The target was a YCII-related domain-containing protein from Planctomycetota, or possibly one domain of it. The site lay mainly along a helix near its N-terminus, with neighbouring strand and loop residues alongside.

Target sequence: MPDAPTPEEGETIAEHFAYYERLLAEGTLILAGRTLEPPFIGLMLFRADSPQAAQAVVDADPAVARGVMRARVQPYRVALHGHFSP

Starting antibody Fv: VH: QVHLVQSGAEVKEPGSSVTVSCKASGGIFYSNRISWVRQAPGQGLEWMGGILPFYNIRTSAQRFQGRVTFTADESTTTVYMDLSSLRSDDTAVYYCARIGLSFRKKKGKKESYYFDSWGQGTLVTVSS VL: EIVMTQSPATLSLSSGERATLSCRASRSISTRLAWYQQKPGQAPRLLIYDASTRATGFSARFAGSGSGTEFTLTISSLQSEDSAIYYCQQFTSFLSATFGQGTKVEIK

The predicted pose of the binder on its target:
């Protein structure tokens, strides 16, 4: 994530945020956020029916498609969950 | 249902700066996008720009470039608008507003943006 | 740059009449248009979004329509509380929003 993005990068980052808001509204996205200490990474937990479907979600992210961000996806298994107000 | 509460009215001298705060409550602070809109007495609404706090992405309308700065403070859930080099035609009520999205059903359709929550407004008077 | 033009500037009607407010965009914006109501001394309130979807808290007397470049707000039976200034607005990009100049609705 650039510290001082160009106007073009800023537009892409805004579209990236809207993309995940769409996923949230559709019920695909469960949680999105970022770490507050190094290493600084964004973390998104989302539903997908297969590894290929999960990769398609990541590849459709405007920030990934345009090279503003790099991402990888891996399967995750839930053992426990709760309610919270972040 | 985010509620926006702004700082109080201010009277300023020409050439000075003003900071208007906008506290966002009810929800996750970093889920918000905040715009600023002003309204001179007897005039219409004028978009000034805004901020996406989660990524600290800021934009401003061309006519305010170099004079306006937007910042965010997560610890107080507050967004700030700083306007510098004030002149008498900057006298206006300044509003913060939350940007909502409407996701259009058909794939490939672009999102529709609107201001779904507004602060109460802050009168800034720049004496001549 | 997308310019929004509203007409008329002022609409003076009697209680119970139908008000028709027009908004024109300089380029097609599909249905990405919002209407706001603003009463004196108050912040604007979202009235219509997505050209025709009414916001919570507004009577079915308010109806929005249109697509592309031509949009209409209709108030089917004017009541005294509808006296306000109405603004149309395009917001097709996070980086730019444009308001129309407003239509003042008055009750005679």

HC and LC mark the antibody's heavy and light chains, each numbered sequentially, and residues without either label are the target's. All structures and effects described here came from computation, with no experiment behind them. Each design was compared with the parent sequence, meaning the best one up to that point.

The first design had aspartate in place of HC Ser31, a CDR-H1 residue that grazed Phe17 and Glu21. It ranked worse and was dropped. The aspartate kept only a faint contact with Phe17, and its negative charge was probably unwelcome so near Glu21.

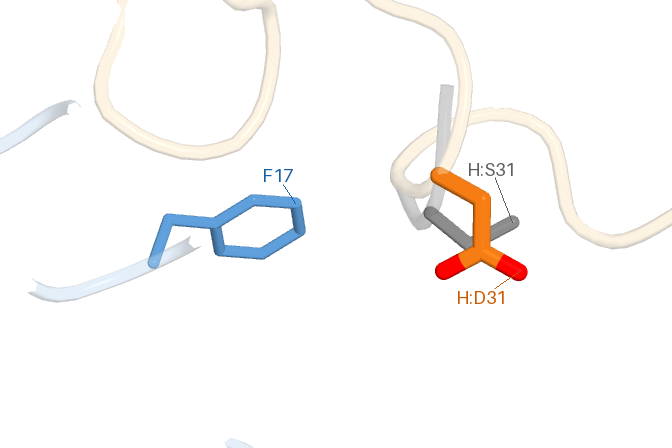
Aspartate in place of HC Ser31 beside Phe17, with the old side chain gray, the new one orange and target residues blue. Only one of the repeated predictions is pictured each time, with dashes for its possible hydrogen bonds; the text counts only contacts that most of the models share.

Next came isoleucine in place of HC Tyr30, tryptophan in place of HC Leu52 and tyrosine in place of HC Phe103. Tyr30 of the HC had brushed Phe17, HC Leu52 (CDR-H2) had rested on Ala14 and Phe17, and HC Phe103 (CDR-H3) had covered Glu21, Arg22 and Ala25. The design came out behind in the prediction. No reliable bound arrangement emerged, so crowding by the tryptophan was only a guess at the cause.

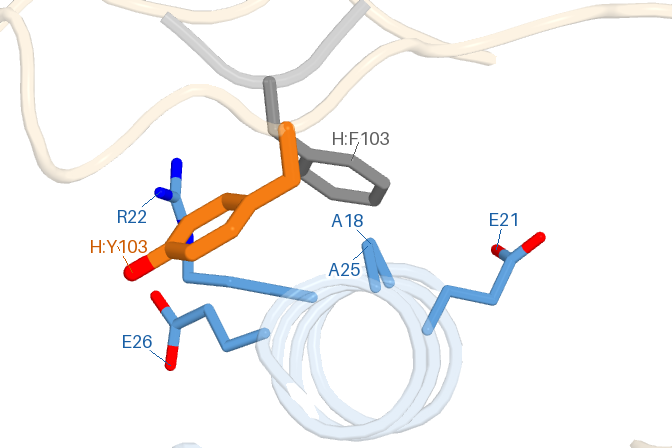
Tyrosine in place of HC Phe103, overlaid on the earlier pose near Glu21, Arg22 and Ala25.

Valine in place of HC Ile57 shortened a CDR-H2 side chain that lay against Gly10 and Ile13. This edit was predicted to boost binding and entered the parent sequence. Valine touched the same residues, so the contacts did not explain the gain.

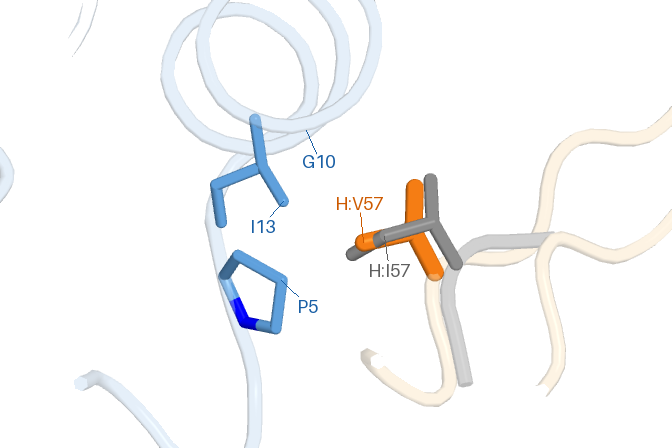
Valine in place of HC Ile57, with Pro5, Gly10 and Ile13.

The following design combined isoleucine in place of HC Ser31, tryptophan in place of HC Phe54 and glutamine in place of HC Glu111. The serine had skimmed Phe17 and Glu21, the phenylalanine had packed against Phe17, Gly33 and Arg34, and the glutamate, in CDR-H3, had formed a salt bridge with Arg22. It ranked worse. Isoleucine settled on Phe17, tryptophan kept the old packing with a backbone hydrogen bond to Arg34, and glutamine met Ala18. Losing the salt bridge, along with HC Phe103's contact with Ala25, may have outweighed all that.

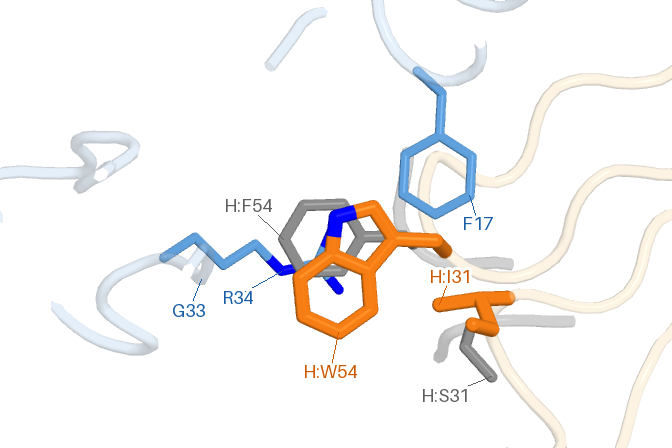
Tryptophan in place of HC Phe54 and isoleucine in place of HC Ser31, with Phe17, Gly33 and Arg34.

The same edits at HC Ser31 and HC Glu111 were then joined by phenylalanine in place of HC Leu52, which sat on Phe17. Together they were predicted to diminish binding. The new ring stayed on Phe17 and LC Ser93 gained a hydrogen bond to Glu11, but HC Phe54 left Gly33 and HC Tyr55 left Met69. The missing Arg22 salt bridge was again a suspect, as was a disturbed CDR-H2.

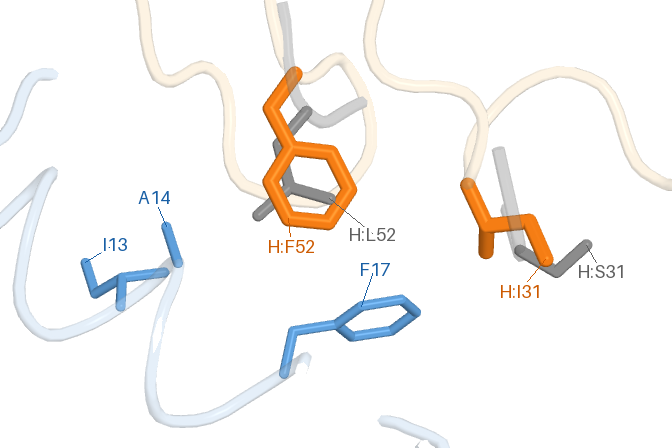
Phenylalanine in place of HC Leu52 and isoleucine in place of HC Ser31, with Ile13, Ala14 and Phe17.

Another design carried glutamate in place of HC Arg33, isoleucine in place of HC Tyr55 and tryptophan in place of HC Glu111. The arginine had leaned on Phe17 and paired with Glu21, while the glutamate had paired with Arg22. The tyrosine had nestled among Met1, Ile13, His16, Phe17 and Met69, hydrogen bonding to His16. This one ranked far worse, and the complex could not be modelled with confidence. Putting an acid opposite Glu21 while removing both salt bridges and a well-surrounded ring was probably too much, though the blame could not be divided.

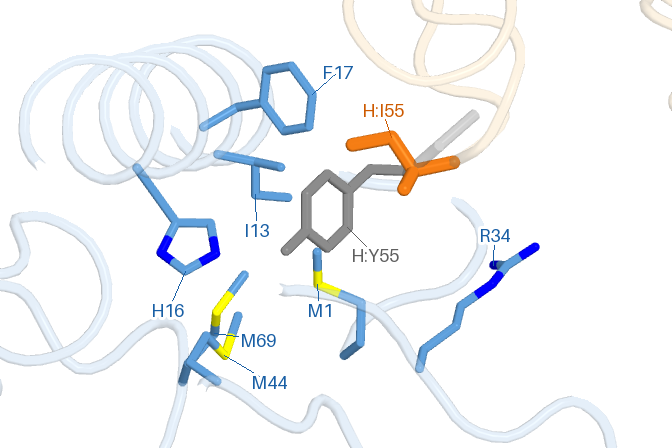
Isoleucine in place of HC Tyr55, overlaid on the earlier pose near Met1, Ile13, His16, Phe17 and Met69.

Three aromatic residues then changed together, with phenylalanine in place of HC Tyr30, leucine in place of HC Phe54 and valine in place of HC Phe103. The first had lightly touched Phe17 and Arg34, the second had spanned Phe17, Gly33 and Arg34, and the third Glu21, Arg22 and Ala25. In the prediction, the design came out behind. HC Phe30 only brushed Leu36, the leucine missed Gly33 and the valine missed Glu21. HC Ser31 moved onto Phe17, but the smaller side chains seemed to cover too little surface.

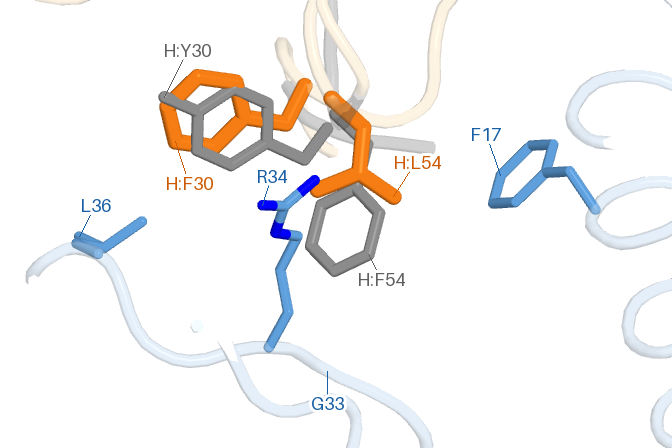
Leucine in place of HC Phe54 and phenylalanine in place of HC Tyr30, with Phe17, Gly33, Arg34 and Leu36.

Phenylalanine in place of HC Tyr55 removed the hydroxyl from the residue bonded to His16. With it came leucine in place of HC Phe103, the ring over Glu21, Arg22 and Ala25, and leucine in place of LC Ser93, a CDR-L3 residue just reaching Glu11. The combination was predicted to diminish binding. HC Phe55 kept the packing without the hydrogen bond, and HC Leu103 held only Ala25. LC Leu93 gained Glu11 as LC Leu95 lost it, which probably left little to offset the HC losses.

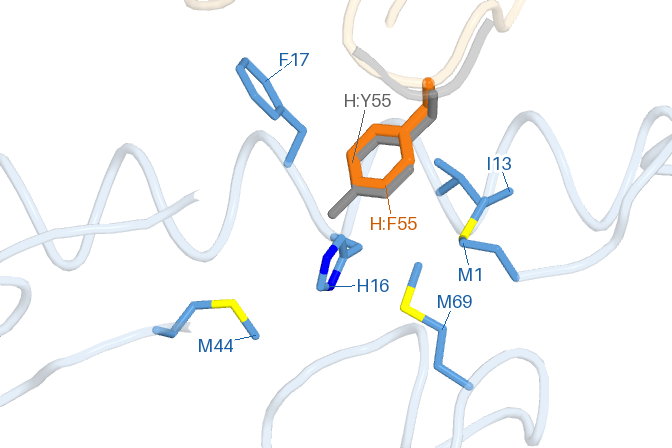
Phenylalanine in place of HC Tyr55, with Met1, Ile13, His16, Phe17 and Met69.

The next design used valine in place of HC Pro53, tryptophan in place of HC Phe54 and glycine in place of HC Arg104. The proline had no lasting target contact, the phenylalanine lay on Phe17, Gly33 and Arg34, and the arginine grazed Arg22. It ranked better, and all three edits passed into the parent sequence.

The valine stayed clear of the target, while tryptophan covered the same patch with a backbone hydrogen bond to Arg34. Glycine made a backbone hydrogen bond to Arg22, and HC Leu52 picked up Ala14, although the HC Glu111 salt bridge disappeared. Removing a positive charge near Arg22 and loosening the loops could both have helped, but no edit was isolated.

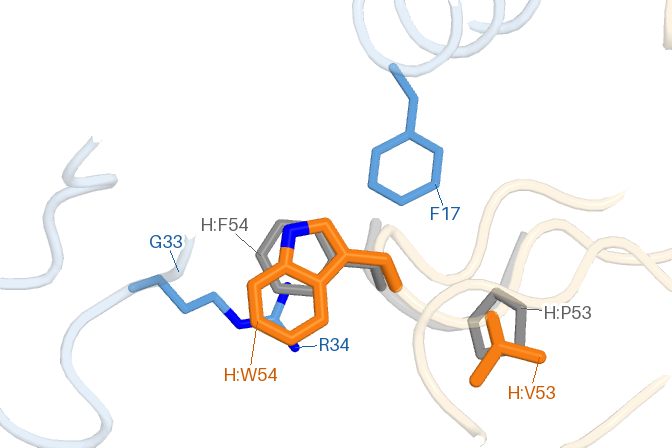
Tryptophan in place of HC Phe54 and valine in place of HC Pro53, with Phe17, Gly33 and Arg34.

Phenylalanine in place of HC Leu52, which now touched Ala14 and Phe17, was then tried alone. It came out behind in the prediction. The ring kept only Phe17, and HC Tyr55 lost Met69 and all contact with His16, hydrogen bond included. The extra bulk may have nudged the tyrosine out of position.

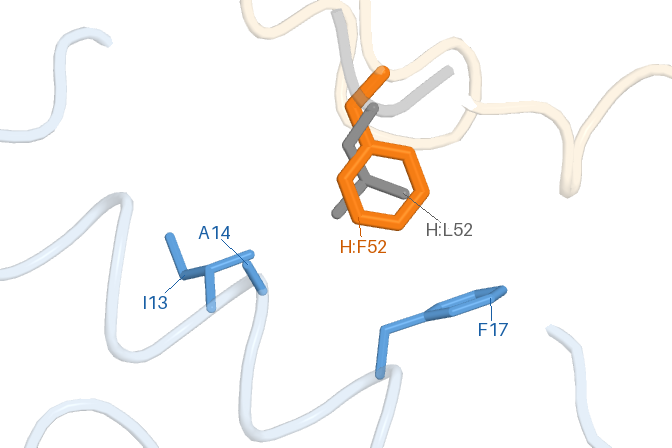
Phenylalanine in place of HC Leu52, with Ile13, Ala14 and Phe17.

Leucine in place of HC Val57 lengthened the side chain on Gly10 and Ile13. Predicted binding was essentially unchanged, so the parent sequence stood. The leucine reached Ala14 while HC Leu52 let go of it, apparently an even trade.

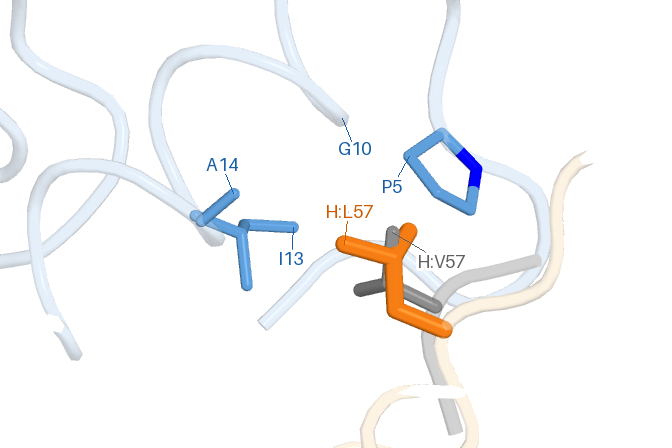
Leucine in place of HC Val57, with Pro5, Gly10, Ile13 and Ala14.

That edit at HC Val57 was next combined with isoleucine in place of HC Ser31 and glutamine in place of HC Glu111. In this parent sequence, the serine only skimmed Phe17, and the glutamate only skimmed Ala18 and Arg22. The design was predicted to boost binding and became the new parent sequence.

Isoleucine packed on Phe17, glutamine on Ala18 and leucine on Gly10, Ile13 and Ala14, while HC Leu52 lost Ala14 and HC Tyr55 lost Met69. Since leucine alone had been neutral, the other edits probably contributed. Both had appeared in lower-ranking designs, but this time the glutamine had no salt bridge to destroy.

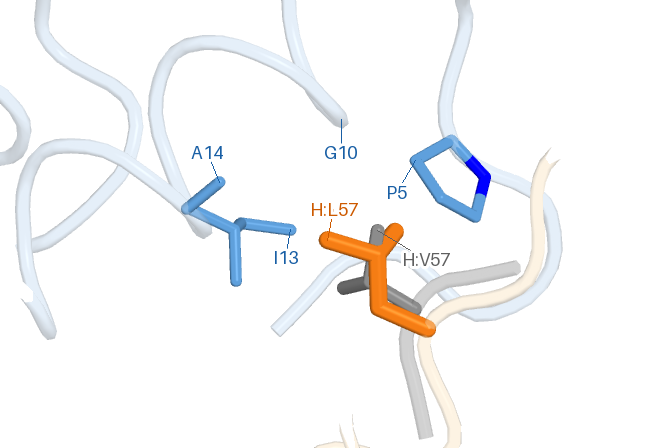
Leucine in place of HC Val57 in the three-edit design, with Gly10, Ile13 and Ala14.

Arginine in place of HC Ile31, serine in place of HC Leu52 and phenylalanine in place of HC Tyr55 altered three residues that packed on Phe17, the tyrosine also bonding to His16. The result ranked worse. Arginine formed a salt bridge with Glu21, but serine made no stable contact, the His16 hydrogen bond vanished and HC Phe103 slipped off Ala25. A new charge pair seemingly could not repay those losses and the thinner cover on Phe17.

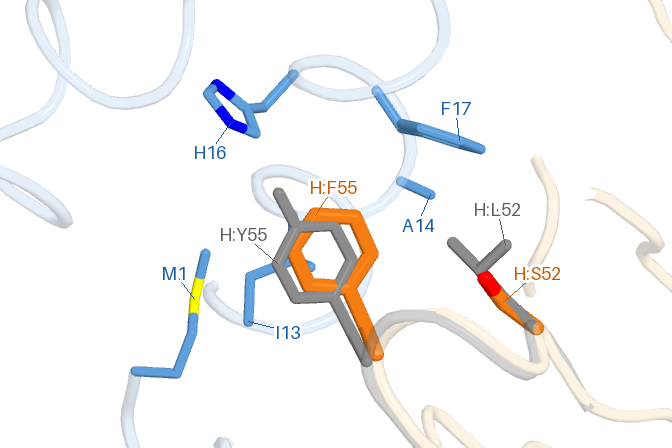
Phenylalanine in place of HC Tyr55 and serine in place of HC Leu52, with Ile13, Ala14, His16 and Phe17.

Phenylalanine in place of HC Leu52, still on Phe17, returned alongside lysine in place of LC Ile29 and asparagine in place of LC Thr31, both CDR-L1 positions without sustained target contact. The design ranked about level and was not kept. The LC edits made no lasting contacts. The ring touched Ala14 and Phe17 and LC Phe94 gained Glu11, perhaps balancing HC Tyr55's renewed loss of His16 and HC Leu57's loss of Ala14.

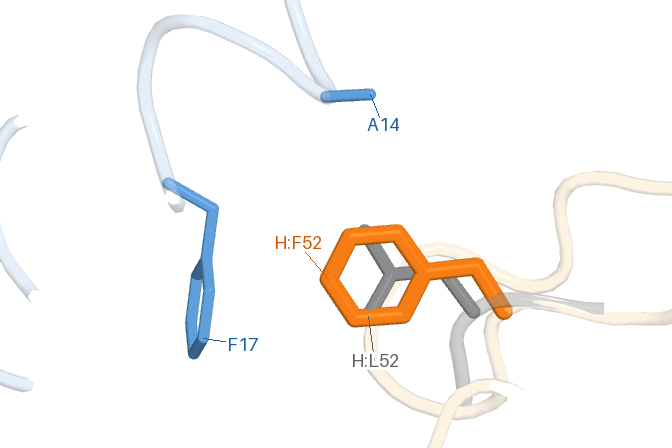
Phenylalanine in place of HC Leu52, with Ala14 and Phe17.

Asparagine in place of LC Thr92 changed a CDR-L3 residue that did not regularly meet the target. The prediction showed no real difference, and the edit was left out. Asparagine also stayed clear, and a salt bridge that appeared between HC Lys110 and Glu11 brought no evident benefit.

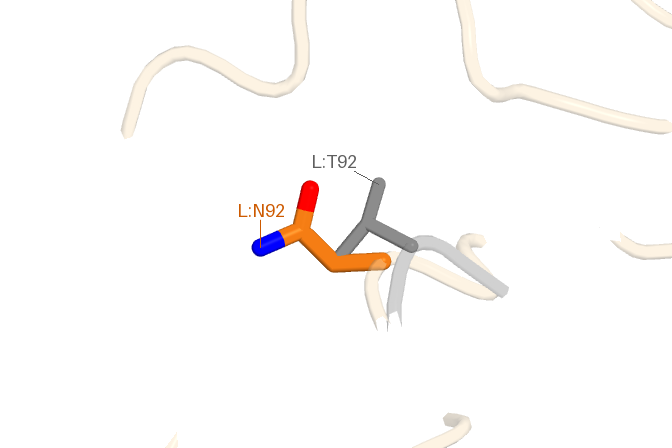
Asparagine in place of LC Thr92, with no target residue near enough to draw.

Tryptophan in place of HC Phe103 enlarged the ring that covered Glu21, Arg22 and Ala25 and whose residue made a backbone hydrogen bond with Arg22. It came out about even with the parent sequence. Tryptophan retained Glu21 and Arg22 but lost Ala25 and the hydrogen bond, and HC Gln111 left Ala18. Its broader face may have compensated.

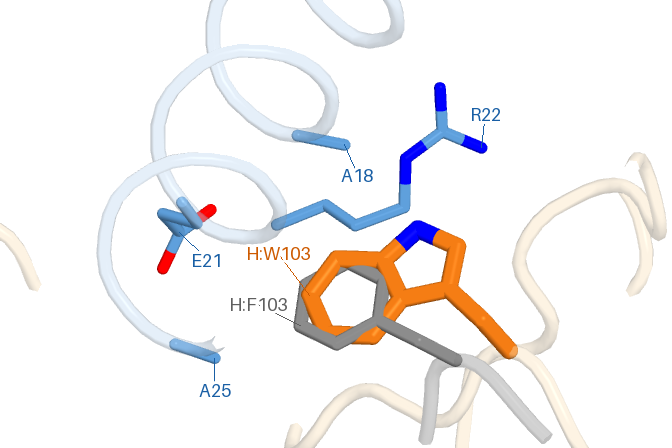
Tryptophan in place of HC Phe103, with Ala18, Glu21, Arg22 and Ala25.

The best design overall therefore carried HC Ile31, Val53, Trp54, Leu57, Gly104 and Gln111, with the LC unchanged. It ranked far better than the start, and its predicted interface was confident.

Final sequence: VH: QVHLVQSGAEVKEPGSSVTVSCKASGGIFYINRISWVRQAPGQGLEWMGGILVWYNLRTSAQRFQGRVTFTADESTTTVYMDLSSLRSDDTAVYYCARIGLSFGKKKGKKQSYYFDSWGQGTLVTVSS VL: EIVMTQSPATLSLSSGERATLSCRASRSISTRLAWYQQKPGQAPRLLIYDASTRATGFSARFAGSGSGTEFTLTISSLQSEDSAIYYCQQFTSFLSATFGQGTKVEIK

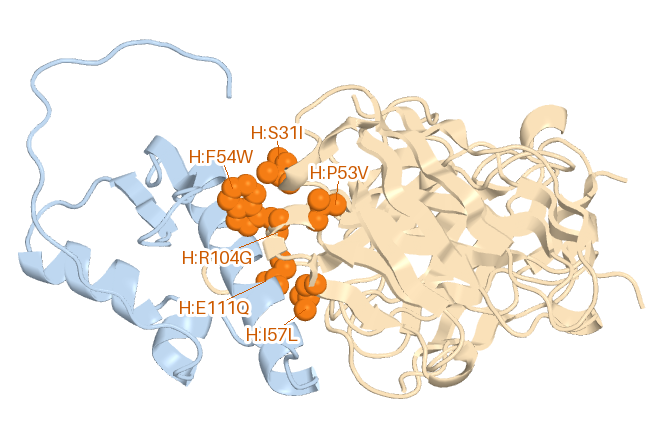
The whole final complex, with the target pale blue, the binder pale orange and side chains that differ from the start as orange spheres.

Above all, the predictions favored nonpolar cover around Phe17, supplied by HC Ile31, Leu52, Trp54 and Tyr55. They favored a large aromatic at HC 54 over Gly33 and Arg34, tyrosine at HC 55 for its bond to His16, and arginine at HC 33 facing Glu21, though these were only varied in combinations. Valine or leucine suited HC 57 against Gly10 and Ile13, and phenylalanine or tryptophan suited HC 103 over Glu21 and Arg22. Along the rest of the helix, HC Leu101 and Gln111 packed on Ala18, HC Lys110 paired with Glu15, CDR-H3 made backbone hydrogen bonds with Arg22, and LC Phe94 and Leu95 covered Ala14, Pro7, Gly10 and Glu11.

The predictions argued against acids near Glu21, smaller aliphatic side chains at HC 54 or 103, and replacing leucine at HC 52, where no design with an alternative came out ahead. Replacing HC Glu111 appeared only in unfavorable designs while its salt bridge was intact, so it pays to check what a residue does in the current parent sequence before editing it.